# Substitutions in a nanobody against a 6-phosphogluconolactonase-like protein

The target is a 6-phosphogluconolactonase-like protein from Saccharomycetales.

Target sequence: MVSVCKRDSGTDLANELGEFIIKRQNEALLSKQDHFYIAISGGSLINVLKKCLIDNKTIAAKVKWPQWRIYFVDERIVPFDSPDSNYGAFKKAILDPLSHNNDELNEGPTVYALNESLVGNGAAGNEKVAEDYESLLPKFPFHLLLLGFGPDGHTCSLFPNPEHRYLVEERKRHVMYCHDSPKPPSDRITITLPVIKSANSIAFVGEGASKQEILHEIFDIKNEKLPTVMVNDIGKDVYWFVNTIAFEKTKAIDITVV

Starting nanobody, numbered sequentially along the chain: EVQLVESGGGLVQPGGSLRLSCAASGSILSFRIQAWYRQAPGKGRELVAGILDSGSTKYADSVKGRFTISRDNAKNTLYLQMNSLRPEDTAVYYCAFGLGYTFSRGGVDYWGQGTLVTVSS

Backbone model:
């Protein structure tokens, strides 16, 4: 099932995403895992999360951080202090503010990042980064995936071009090394379609005019070569959080827009 | 799976010293945090000292300057040197290893079974 949430402002969109996340948190905490297993994209999604989970004090008060198990759906194989690191950006935007407001070690989430000691060891080392990260994944479906997407229709580091079809063709491995990424930096790890298919809920987040053409491709044309379209087809419960500007060129006549 | 085994606990007089060890065995995993927690009778489990894979350390205020956490990565062993022991340090001490970044006890992936430290005249 695919649903769209459209809001006029970035603040309203962030707040709707935040309440959606809290609902998924609360459902997960009633499960036998007694924890909330979530995997996230980097990029602009991190700023949206800061707005709803840190800056909005009403929503922030509902977050049960010690019960969060946070993973990354993809990661650049770079040191954490690189501006390209998803963990580095997440730490700056989310974790550091939590440390200033919480002086107790036992008040924050648990964040599963790649093994930084394996970075910088060429292609063989990059395969080990992927294998190590796969070993960290939960042995059960994620409760929630938060996904960004690019103007080319990629999500995670699953790309639509022929040279990278091996990524979306994977059916067994849960984390793969993406070499020669079309977007810099060239070396990445990514979760695969099996992980995405098994997840309880999936939420895409997209804002701005730069998303207009790709959202039309995803919802109106349904170009089957796009990993974003593949996710819509295989996902158990898929939500799209978009602002009005991003959705302006999309009709989505067969999808409920709320 | 990973098993953690503590050793080095025992009875010691106030002002004394003990060195706790925690050996990790089983599957080889890259731990991001390694820590010691303790639980005194009638109290909850609390962080004593922790060390990140970066080497950064953190100590509870009650043990700063008296306790030192260290590790030997080649042996997969974590240590706690406890000096100037006091009766209030009496507790069961637990080794804790995590695959994620946090010293929250809810973020610990592997616990040892504990070793008793009694500080008494």
């Amino acid at each position: 099932m695919v649903s769209v949430c459209k809001r006029d402002s970035g603040t309203d969109l962030a707040n709707e995403l935040g309440e959606f996340i809290i609902k998924r948190q609360n459902e997960a905490l009633l499960s036998k895992q007694d924890h909330f297993y979530i995997a996230i994209s980097g990029g602009s999604l991190i700023n949206v999360l800061k707005k709803c989970l840190i800056d909005n004090k009403t929503i922030a008060a509902k977050v049960k951080w010690p019960q969060w198990r946070i993973y990354f759906v993809d990661e650049r194989i770079v040191p954490f202090d690189s501006p390209d690191s998803n963990y580095g950006a997440f730490k700056k935007a989310i974790l550091d503010p939590l440390s200033h407001n919480n002086d107790e070690l036992n008040e924050g989430p648990t964040v599963y990042a790649l093994n930084e000691s394996l970075v910088g060891n060429g292609a063989a080392g990059n395969e080990k980064v992927a294998e190590d990260y796969e070993s960290l994944l939960p042995k059960f479906p994620f409760h929630l995936l938060l996904l960004g997407f690019g103007p080319d229709g990629h999500t995670c580091s699953l790309f639509p071009n022929p040279e990278h079809r091996y990524l979306v063709e994977e059916r067994k491995r849960h984390v793969m090394y993406c070499h020669d990424s079309p977007k810099p930096p060239s070396d990445r790890i990514t979760i695969t379609l099996p992980v995405i298919k098994s997840a309880n809920s999936i939420a895409f987040v997209g804002e701005g005019a730069s998303k207009q053409e790709i959202l039309h491709e995803i919802f109106d044309i349904k170009n089957e070569k796009l990993p974003t379209v593949m996710v819509n087809d295989i996902g158990k419960d898929v939500y799209w959080f978009v602002n009005t500007i991003a959705f302006e060129k999309t009709k989505a006549i067969d999808i409920t827009v709320v | 799976e990973v098993q953690l085994v503590e050793s080095g606990g025992g009875l010691v007089q106030p002002g004394g010293s003990l060195r706790l060890s925690c050996a990790a065995s089983g599957s080889i995993l890259s731990f991001r945090i390694q820590a010691w927690y303790r639980q005194a009778p009638g109290k909850g489990r609390e962080l004593v000292a922790g060390i990140l894979d970066s080497g950064s350390t953190k100590y509870a205020d009650s043990v700063k300057g008296r306790f030192t956490i260290s590790r030997d990565n080649a042996k997969n062993t974590l240590y706690l040197q406890m000096n100037s022991l006091r009766p209030e340090d009496t507790a069961v001490y637990y080794c804790a290893f995590g695959l994620g970044y946090t010293f929250s006890r809810g973020g610990v992936d592997y616990w040892g079974q504990g070793t008793l430290v009694t500080v008494s005249s």

All structures and binding effects here, however believable, are computed rather than measured.

## Gly100→Lys/Thr102→Val

In the binder's CDR3 loop, Gly100 grazes target Thr110, Val111 and Tyr112, while Thr102 rests on target Thr110. What happens with lysine and valine in their places?

The mutant ranks far lower than the starting design, which remains the template. No reliable pose emerges. Lysine may be too large so near the target's strand, but valine could share the blame.

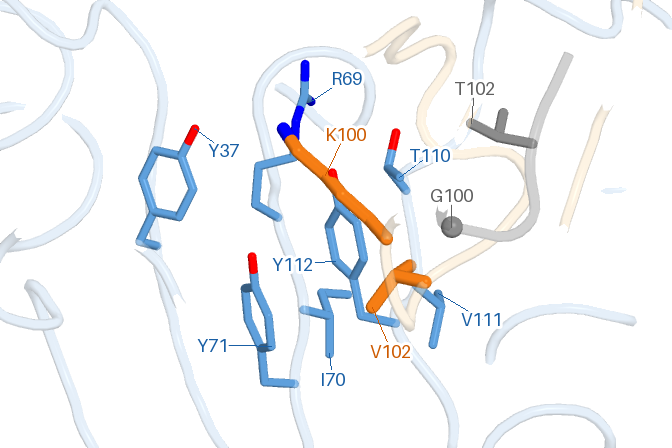
Gly100→Lys/Thr102→Val laid onto the earlier pose near target Thr110, Val111 and Tyr112, with old side chains gray, new ones orange and target residues blue. Each close-up shows one of several predicted models, with close polar atoms joined by dashes; only those that persist from model to model count as bonds in the text.

## Gly100→Arg/Tyr101→Val

Binder Tyr101 lies against target Phe80 and Ala113, and its backbone hydrogen-bonds to that of target Val111. Can it become valine while its neighbor Gly100 becomes arginine?

The pair is predicted to be strongly deleterious, and the template stands. The binder has no dependable placement, perhaps because of added bulk at 100, the missing ring at 101, or both.

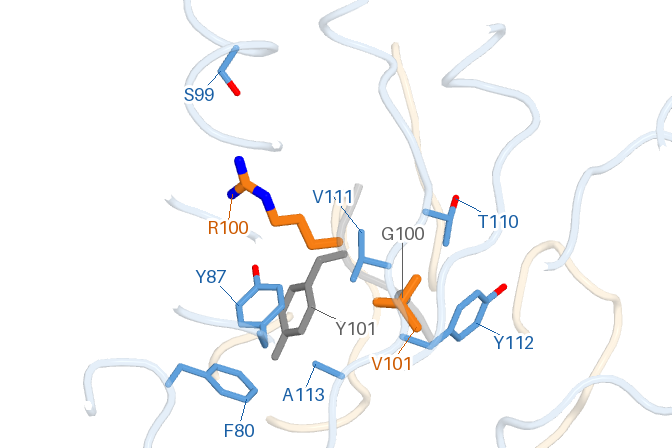
Gly100→Arg/Tyr101→Val with target Phe80, Val111 and Ala113.

## Asp53→Asn/Ser104→Gln

Binder Asp53, in CDR2, has no lasting target contact, and Ser104 only brushes target Pro66 and the loop from Leu105 to Gly108. Do two amide side chains make a difference?

The modelled interface improves, and this mutant becomes the template. Asn53 hydrogen-bonds to target Asn115 and touches Ser117, while Gln104 bonds to the backbone of target Gly108. The pose shifts: the backbone of binder Leu29 replaces Ser30 as a partner of target Asn115, binder Arg32 meets target Leu136, and binder Phe103 leaves target Leu105. The new hydrogen bonds plausibly help, though their shares cannot be separated here.

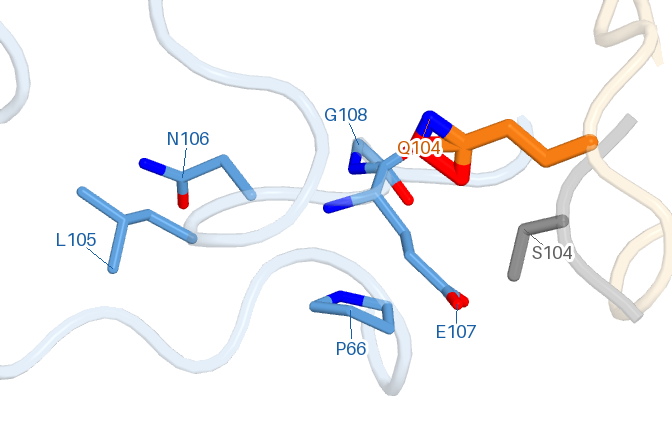
Ser104→Gln with target Pro66, Asn106 and Gly108.

## Tyr101→Pro/Gly106→Asp

Binder Tyr101 now touches target Tyr87 along with its earlier partners, and binder Gly106 just reaches target Arg69. How do proline and aspartate fare?

They rank far lower, give no trustworthy pose and are dropped. Proline has neither an aromatic ring nor a backbone NH, so it may disrupt both the packing and the pairing with target Val111.

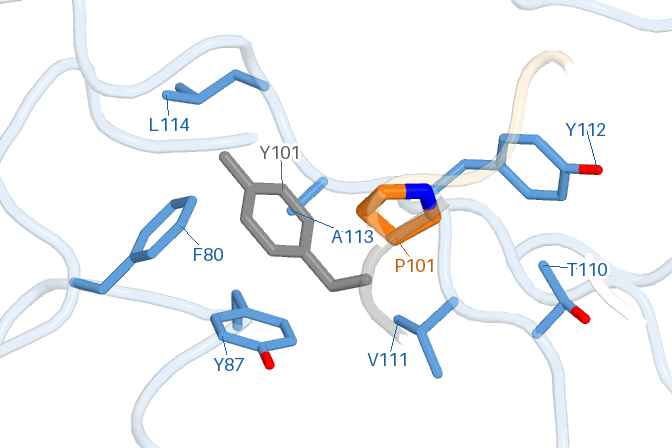
Tyr101→Pro with target Phe80, Tyr87 and Val111.

## Gly100→Asp

Binder Gly100 makes only glancing contact with the target strand from Thr110 to Tyr112. Is there room for an aspartate?

This single substitution is predicted to be very harmful and is not kept. It is enough to leave the binder without a convincing pose. Glycine may be needed for a close approach to the strand, or for a backbone shape that other residues resist. A residue with few contacts can still matter greatly.

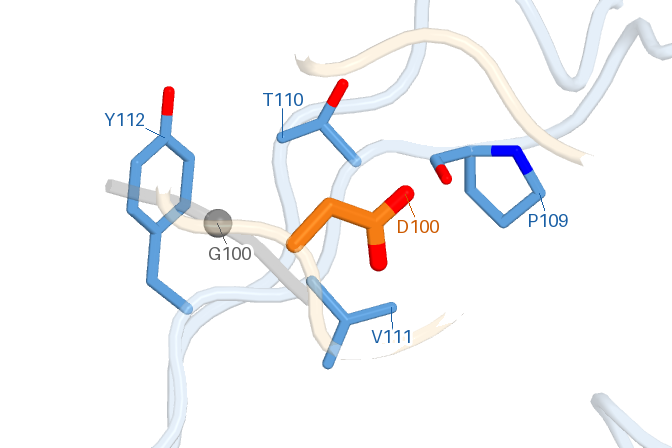
Gly100→Asp with target Thr110, Val111 and Tyr112.

## Arg32→Gln/Gly100→Ala

Binder Arg32, in CDR1, forms a salt bridge with target Asp132, bonds to the backbone of Ala113 and leans on Asn115 and Leu136. What if it becomes glutamine while binder Gly100 gains just a methyl group?

The mutant is far inferior by the score, so the template holds. With no reliable pose, the cause is uncertain: glutamine cannot form the salt bridge, and even alanine may crowd position 100.

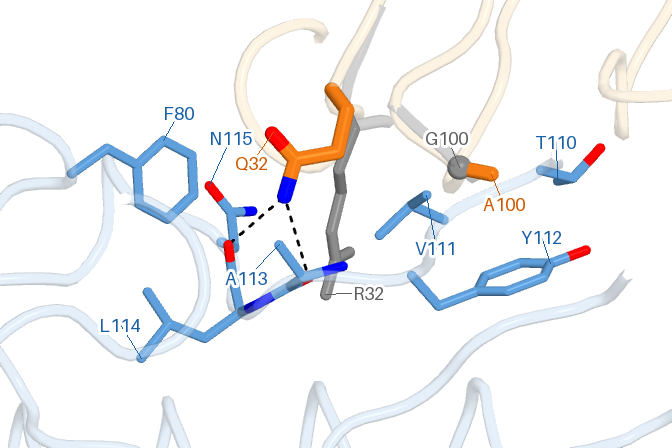
Arg32→Gln/Gly100→Ala with target Tyr112, Ala113 and Asn115.

## Tyr101→Thr/Gly107→Lys

Binder Tyr101 sits among target Phe80, Tyr87 and Ala113, while binder Gly107 skims target Thr110. What follows from threonine at the first site and lysine at the second?

The change is predicted to be neutral and is not adopted. Thr101 keeps the backbone bond to target Val111 and hydrogen-bonds to Tyr87. Lys107 bonds to the backbones of target Pro66 and Gly108 and touches Pro109, but approaches the positive Arg69. Binder Thr102 also loses target Thr110. Gains and losses may roughly cancel.

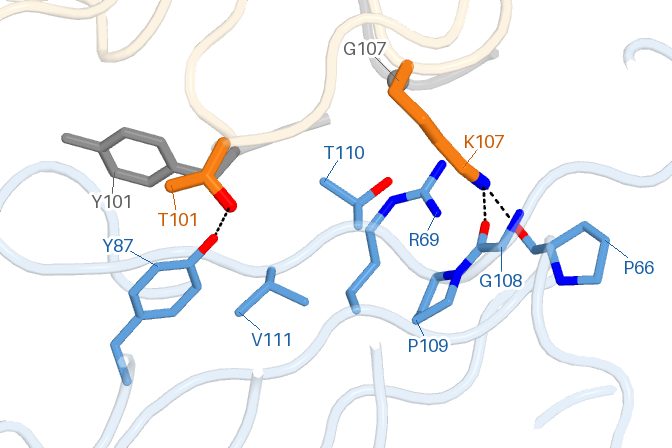
Tyr101→Thr/Gly107→Lys with target Pro66, Arg69, Tyr87 and Gly108.

## Phe103→Tyr/Gly106→Asp

Binder Phe103 has no steady partner in the template, and Gly106 scarcely meets target Arg69. What do tyrosine and aspartate bring?

The pair is predicted to be beneficial and is carried forward. Asp106 forms a salt bridge with target Arg69 and a hydrogen bond with His35. Tyr103 rests on target Leu105, and their backbones pair. Binder Leu52 and Thr102 also engage that leucine, and binder Lys58 bridges to target Asp103, though packing on target Ser117 and Tyr87 is lost.

An acid facing arginine is an appealing explanation, but neither substitution is isolated. Since aspartate is tolerated here, proline was probably the trouble in Tyr101→Pro/Gly106→Asp.

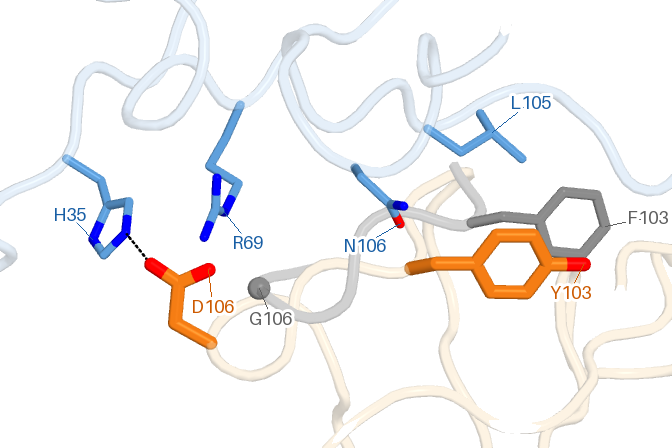
Phe103→Tyr/Gly106→Asp with target His35, Arg69 and Leu105.

## Leu99→Ile/Tyr101→Trp

Binder Leu99 contacts target Leu136, and binder Tyr101 contacts target Phe80 and Ala113. Are isoleucine and tryptophan, their chemical relatives, interchangeable with them?

The mutant ranks far below the template and is discarded. No credible pose is found. The larger ring, or branching next to the backbone at 99, may distort the loop around binder Gly100.

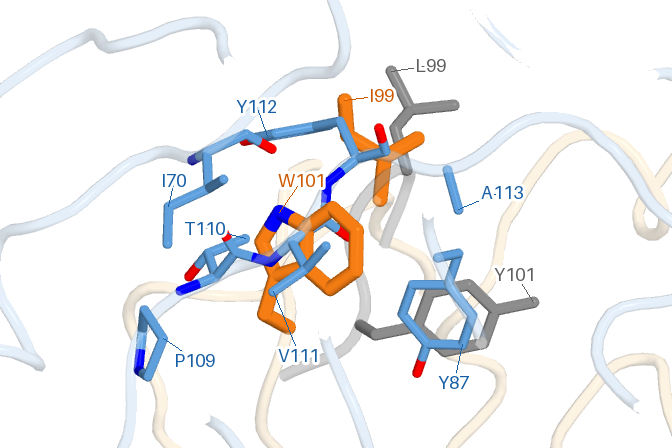
Leu99→Ile/Tyr101→Trp laid onto the earlier pose, with target Tyr87, Tyr112 and Ala113.

## Thr102→Arg

Binder Thr102 touches target Thr110 and hydrogen-bonds to the backbone of Leu105. What does arginine's longer reach do?

The modelled interface deteriorates sharply, so threonine stays. Arg102 bonds to the backbones of target Pro66 and Gly108 and lies against Pro66, Pro109 and Thr110, but brings its charge near target Arg69. Binder Gln104 loses target Pro66 and Gly108, bonding to the Asn106 backbone instead. Repulsion and the displacement of a useful neighbor probably outweigh the new contacts.

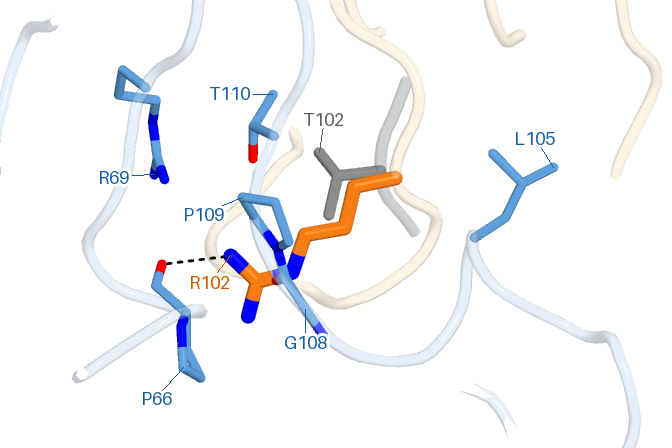
Thr102→Arg with target Pro66, Arg69, Gly108 and Thr110.

## Arg32→Gln/Leu99→Arg

Binder Arg32 holds the salt bridge to target Asp132, and binder Leu99 sits on target Leu136. Can the positive charge move to 99, leaving glutamine at 32?

The move is predicted to be strongly deleterious, and the template is unchanged. Arg99 does bridge to target Asp132 and still touches Leu136, but Gln32 hardly reaches target Ala113. The salt bridge alone apparently cannot replace the original arrangement, with its backbone hydrogen bond from 32 and nonpolar side chain at 99.

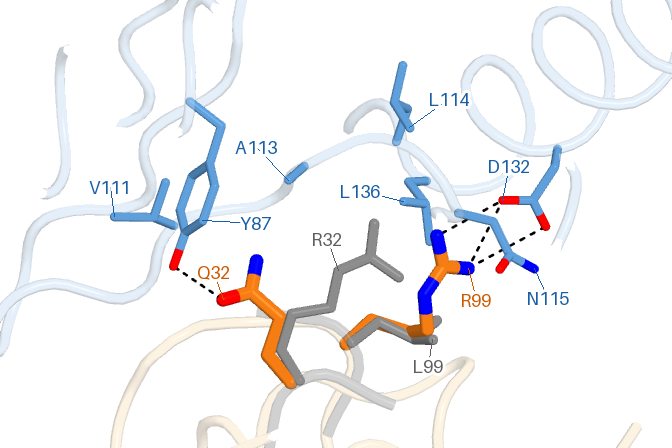
Arg32→Gln/Leu99→Arg, the old binder laid onto the new pose, with target Ala113, Asp132 and Leu136.

## Arg32→Met/Leu99→Met

Binder Arg32 and Leu99 both touch the nonpolar target Leu136. Would two methionines suit this patch?

By the score they are far inferior, and neither is kept. Met32 meets target Phe80 and Met99 meets target Tyr112 and Leu136, but arginine's polar bonds are gone. Binder Leu29 loses target Asn115, and binder Tyr101 moves from target Phe80 and Ala113 to Leu95, Leu105 and Val111. Nonpolar packing here seems unable to hold the loops in their former positions.

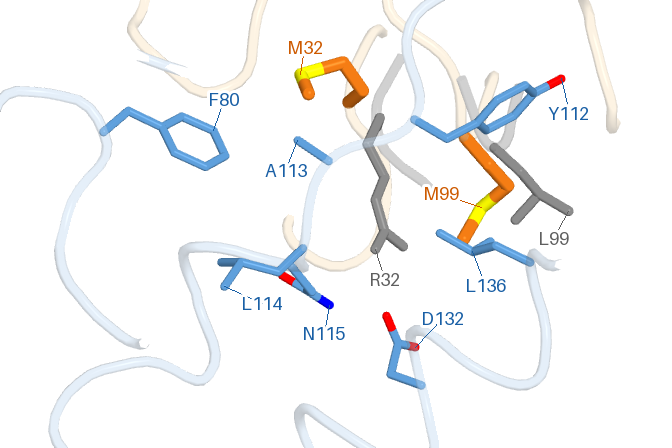
Arg32→Met/Leu99→Met with target Phe80, Tyr112, Asp132 and Leu136.

## Asn53→Met

Binder Asn53 hydrogen-bonds to target Asn115. What comes of exchanging its amide for methionine?

The substitution is predicted to be helpful and joins the template. Met53 gives up the hydrogen bond and lies along target Asn115 and Glu116. Polar residues also offer carbon surfaces, and covering them may be worth more than a hydrogen bond that competes with water.

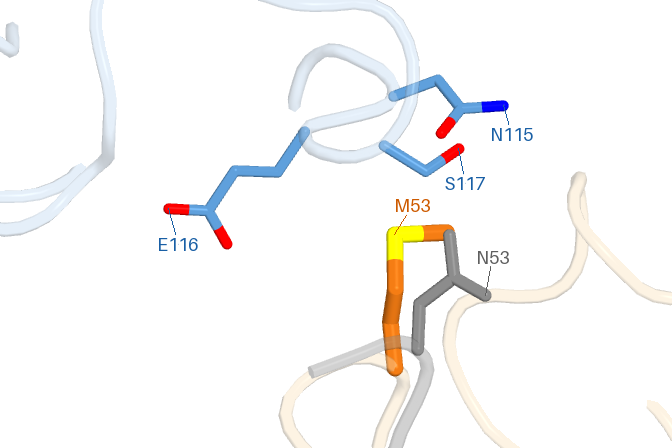
Asn53→Met with target Asn115, Glu116 and Ser117.

## Gln104→Ser

Binder Gln104 contacts target Pro66 and Asn106 and bonds to the Gly108 backbone. Does returning to the original serine matter?

The mutant ranks lower, so glutamine remains. Ser104 only grazes those partners, and binder Tyr103 loses its packing on target Leu105. New hydrogen bonds from binder Thr102 and Asp106 to target Pro109 and Arg69, respectively, do not compensate. Glutamine's length probably lets it span the gap to this target loop.

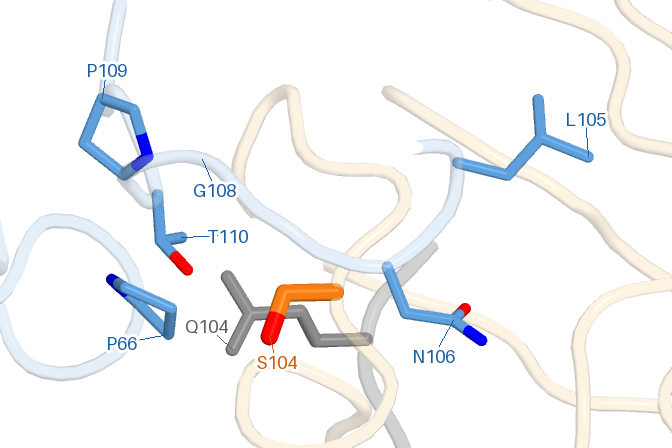
Gln104→Ser with target Pro66, Asn106 and Gly108.

## Arg32→Ser

Binder Arg32 still engages target Ala113, Asn115 and Asp132. What does serine do here when nothing else changes?

It is predicted to be harmful, and arginine is retained. Ser32 makes no lasting contact, which suggests that arginine's reach and charge matter. The drop is smaller than in the earlier double mutants involving position 32, so their second substitutions may have added damage, although the templates and replacements differ.

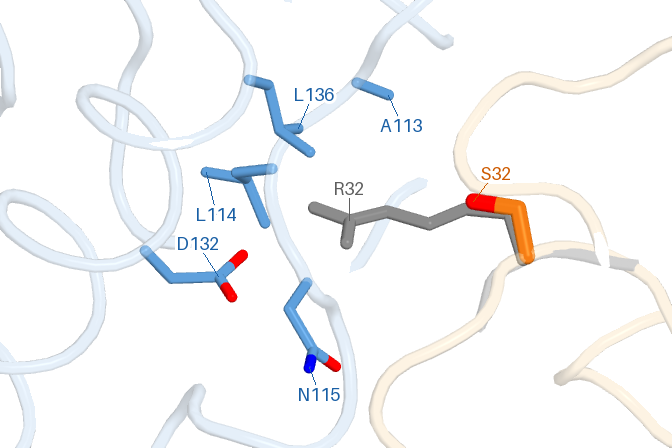
Arg32→Ser with target Ala113, Asn115 and Asp132.

## Tyr101→Phe/Tyr103→Phe

Binder Tyr101 rests on target Phe80 and Ala113, and binder Tyr103 on target Leu105. Can phenylalanine, the same ring without a hydroxyl, serve at both?

The modelled interface deteriorates, and both tyrosines stay. Phe101 keeps its predecessor's contacts and adds target Tyr87, whereas Phe103 loses steady contact. That points tentatively to position 103, though the contacts do not explain why its hydroxyl should matter.

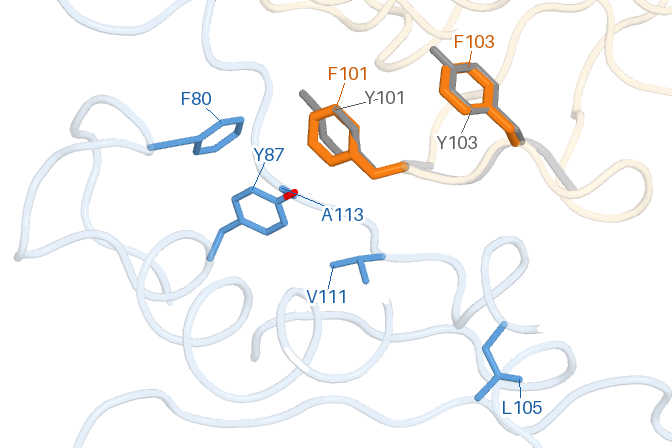
Tyr101→Phe/Tyr103→Phe with target Phe80, Tyr87 and Leu105.

## Arg32→Tyr/Gly100→Ser

Binder Arg32 bridges to target Asp132, while binder Gly100 skirts the target strand around Val111. How do tyrosine and serine compare?

They rank far lower, yield no dependable pose and are set aside. Losing the arginine and adding a side chain at 100 probably both contribute, as the single substitutions at those positions suggest.

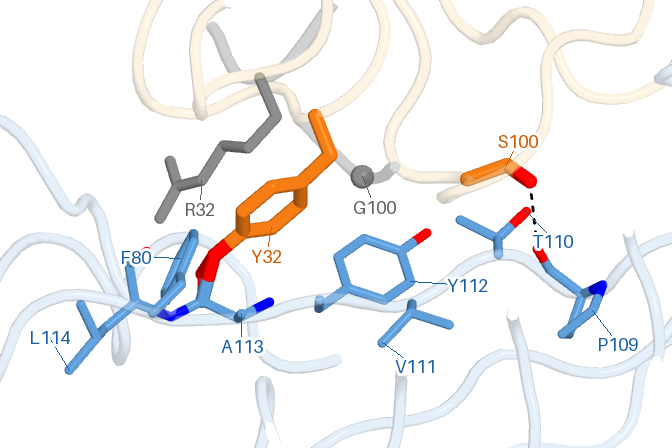
Arg32→Tyr/Gly100→Ser with target Phe80, Val111 and Ala113.

## Asp53→Met/Phe103→Tyr/Ser104→Gln/Gly106→Asp

The best design overall is the template carrying these four substitutions. It ranks far higher than the start, and its interface is predicted with confidence.

Final sequence: EVQLVESGGGLVQPGGSLRLSCAASGSILSFRIQAWYRQAPGKGRELVAGILMSGSTKYADSVKGRFTISRDNAKNTLYLQMNSLRPEDTAVYYCAFGLGYTYQRDGVDYWGQGTLVTVSS

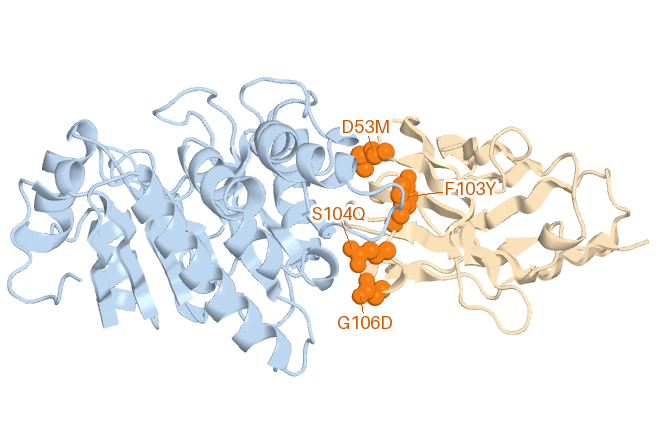
The whole final complex, with the target pale blue, the binder pale orange and side chains that differ from the start as orange spheres.

What, then, does this target want? The predictions favor a CDR3 that pairs its backbone with target Val111, with glycine at binder position 100. Around that glycine they favor leucine at 99 against target Leu136, tyrosine at 101 against target Phe80 and Ala113, and threonine at 102 against target Thr110. Position 101 has some latitude, since threonine and phenylalanine both preserve the pairing.

Further along the binder loop, they favor tyrosine at 103 on target Leu105, glutamine at 104 reaching the target Gly108 backbone, and aspartate at 106 facing target Arg69 and His35, though the gains at 103 and 106 appear only together. In the other binder loops, they favor arginine at 32 for target Asp132 and Ala113, and methionine at 53 across target Asn115 and Glu116.

The predictions disfavor every mutant with a side chain at binder position 100 or without arginine at 32. They also argue against arginine at 102, near target Arg69, and, less certainly, against proline, valine or tryptophan at 101.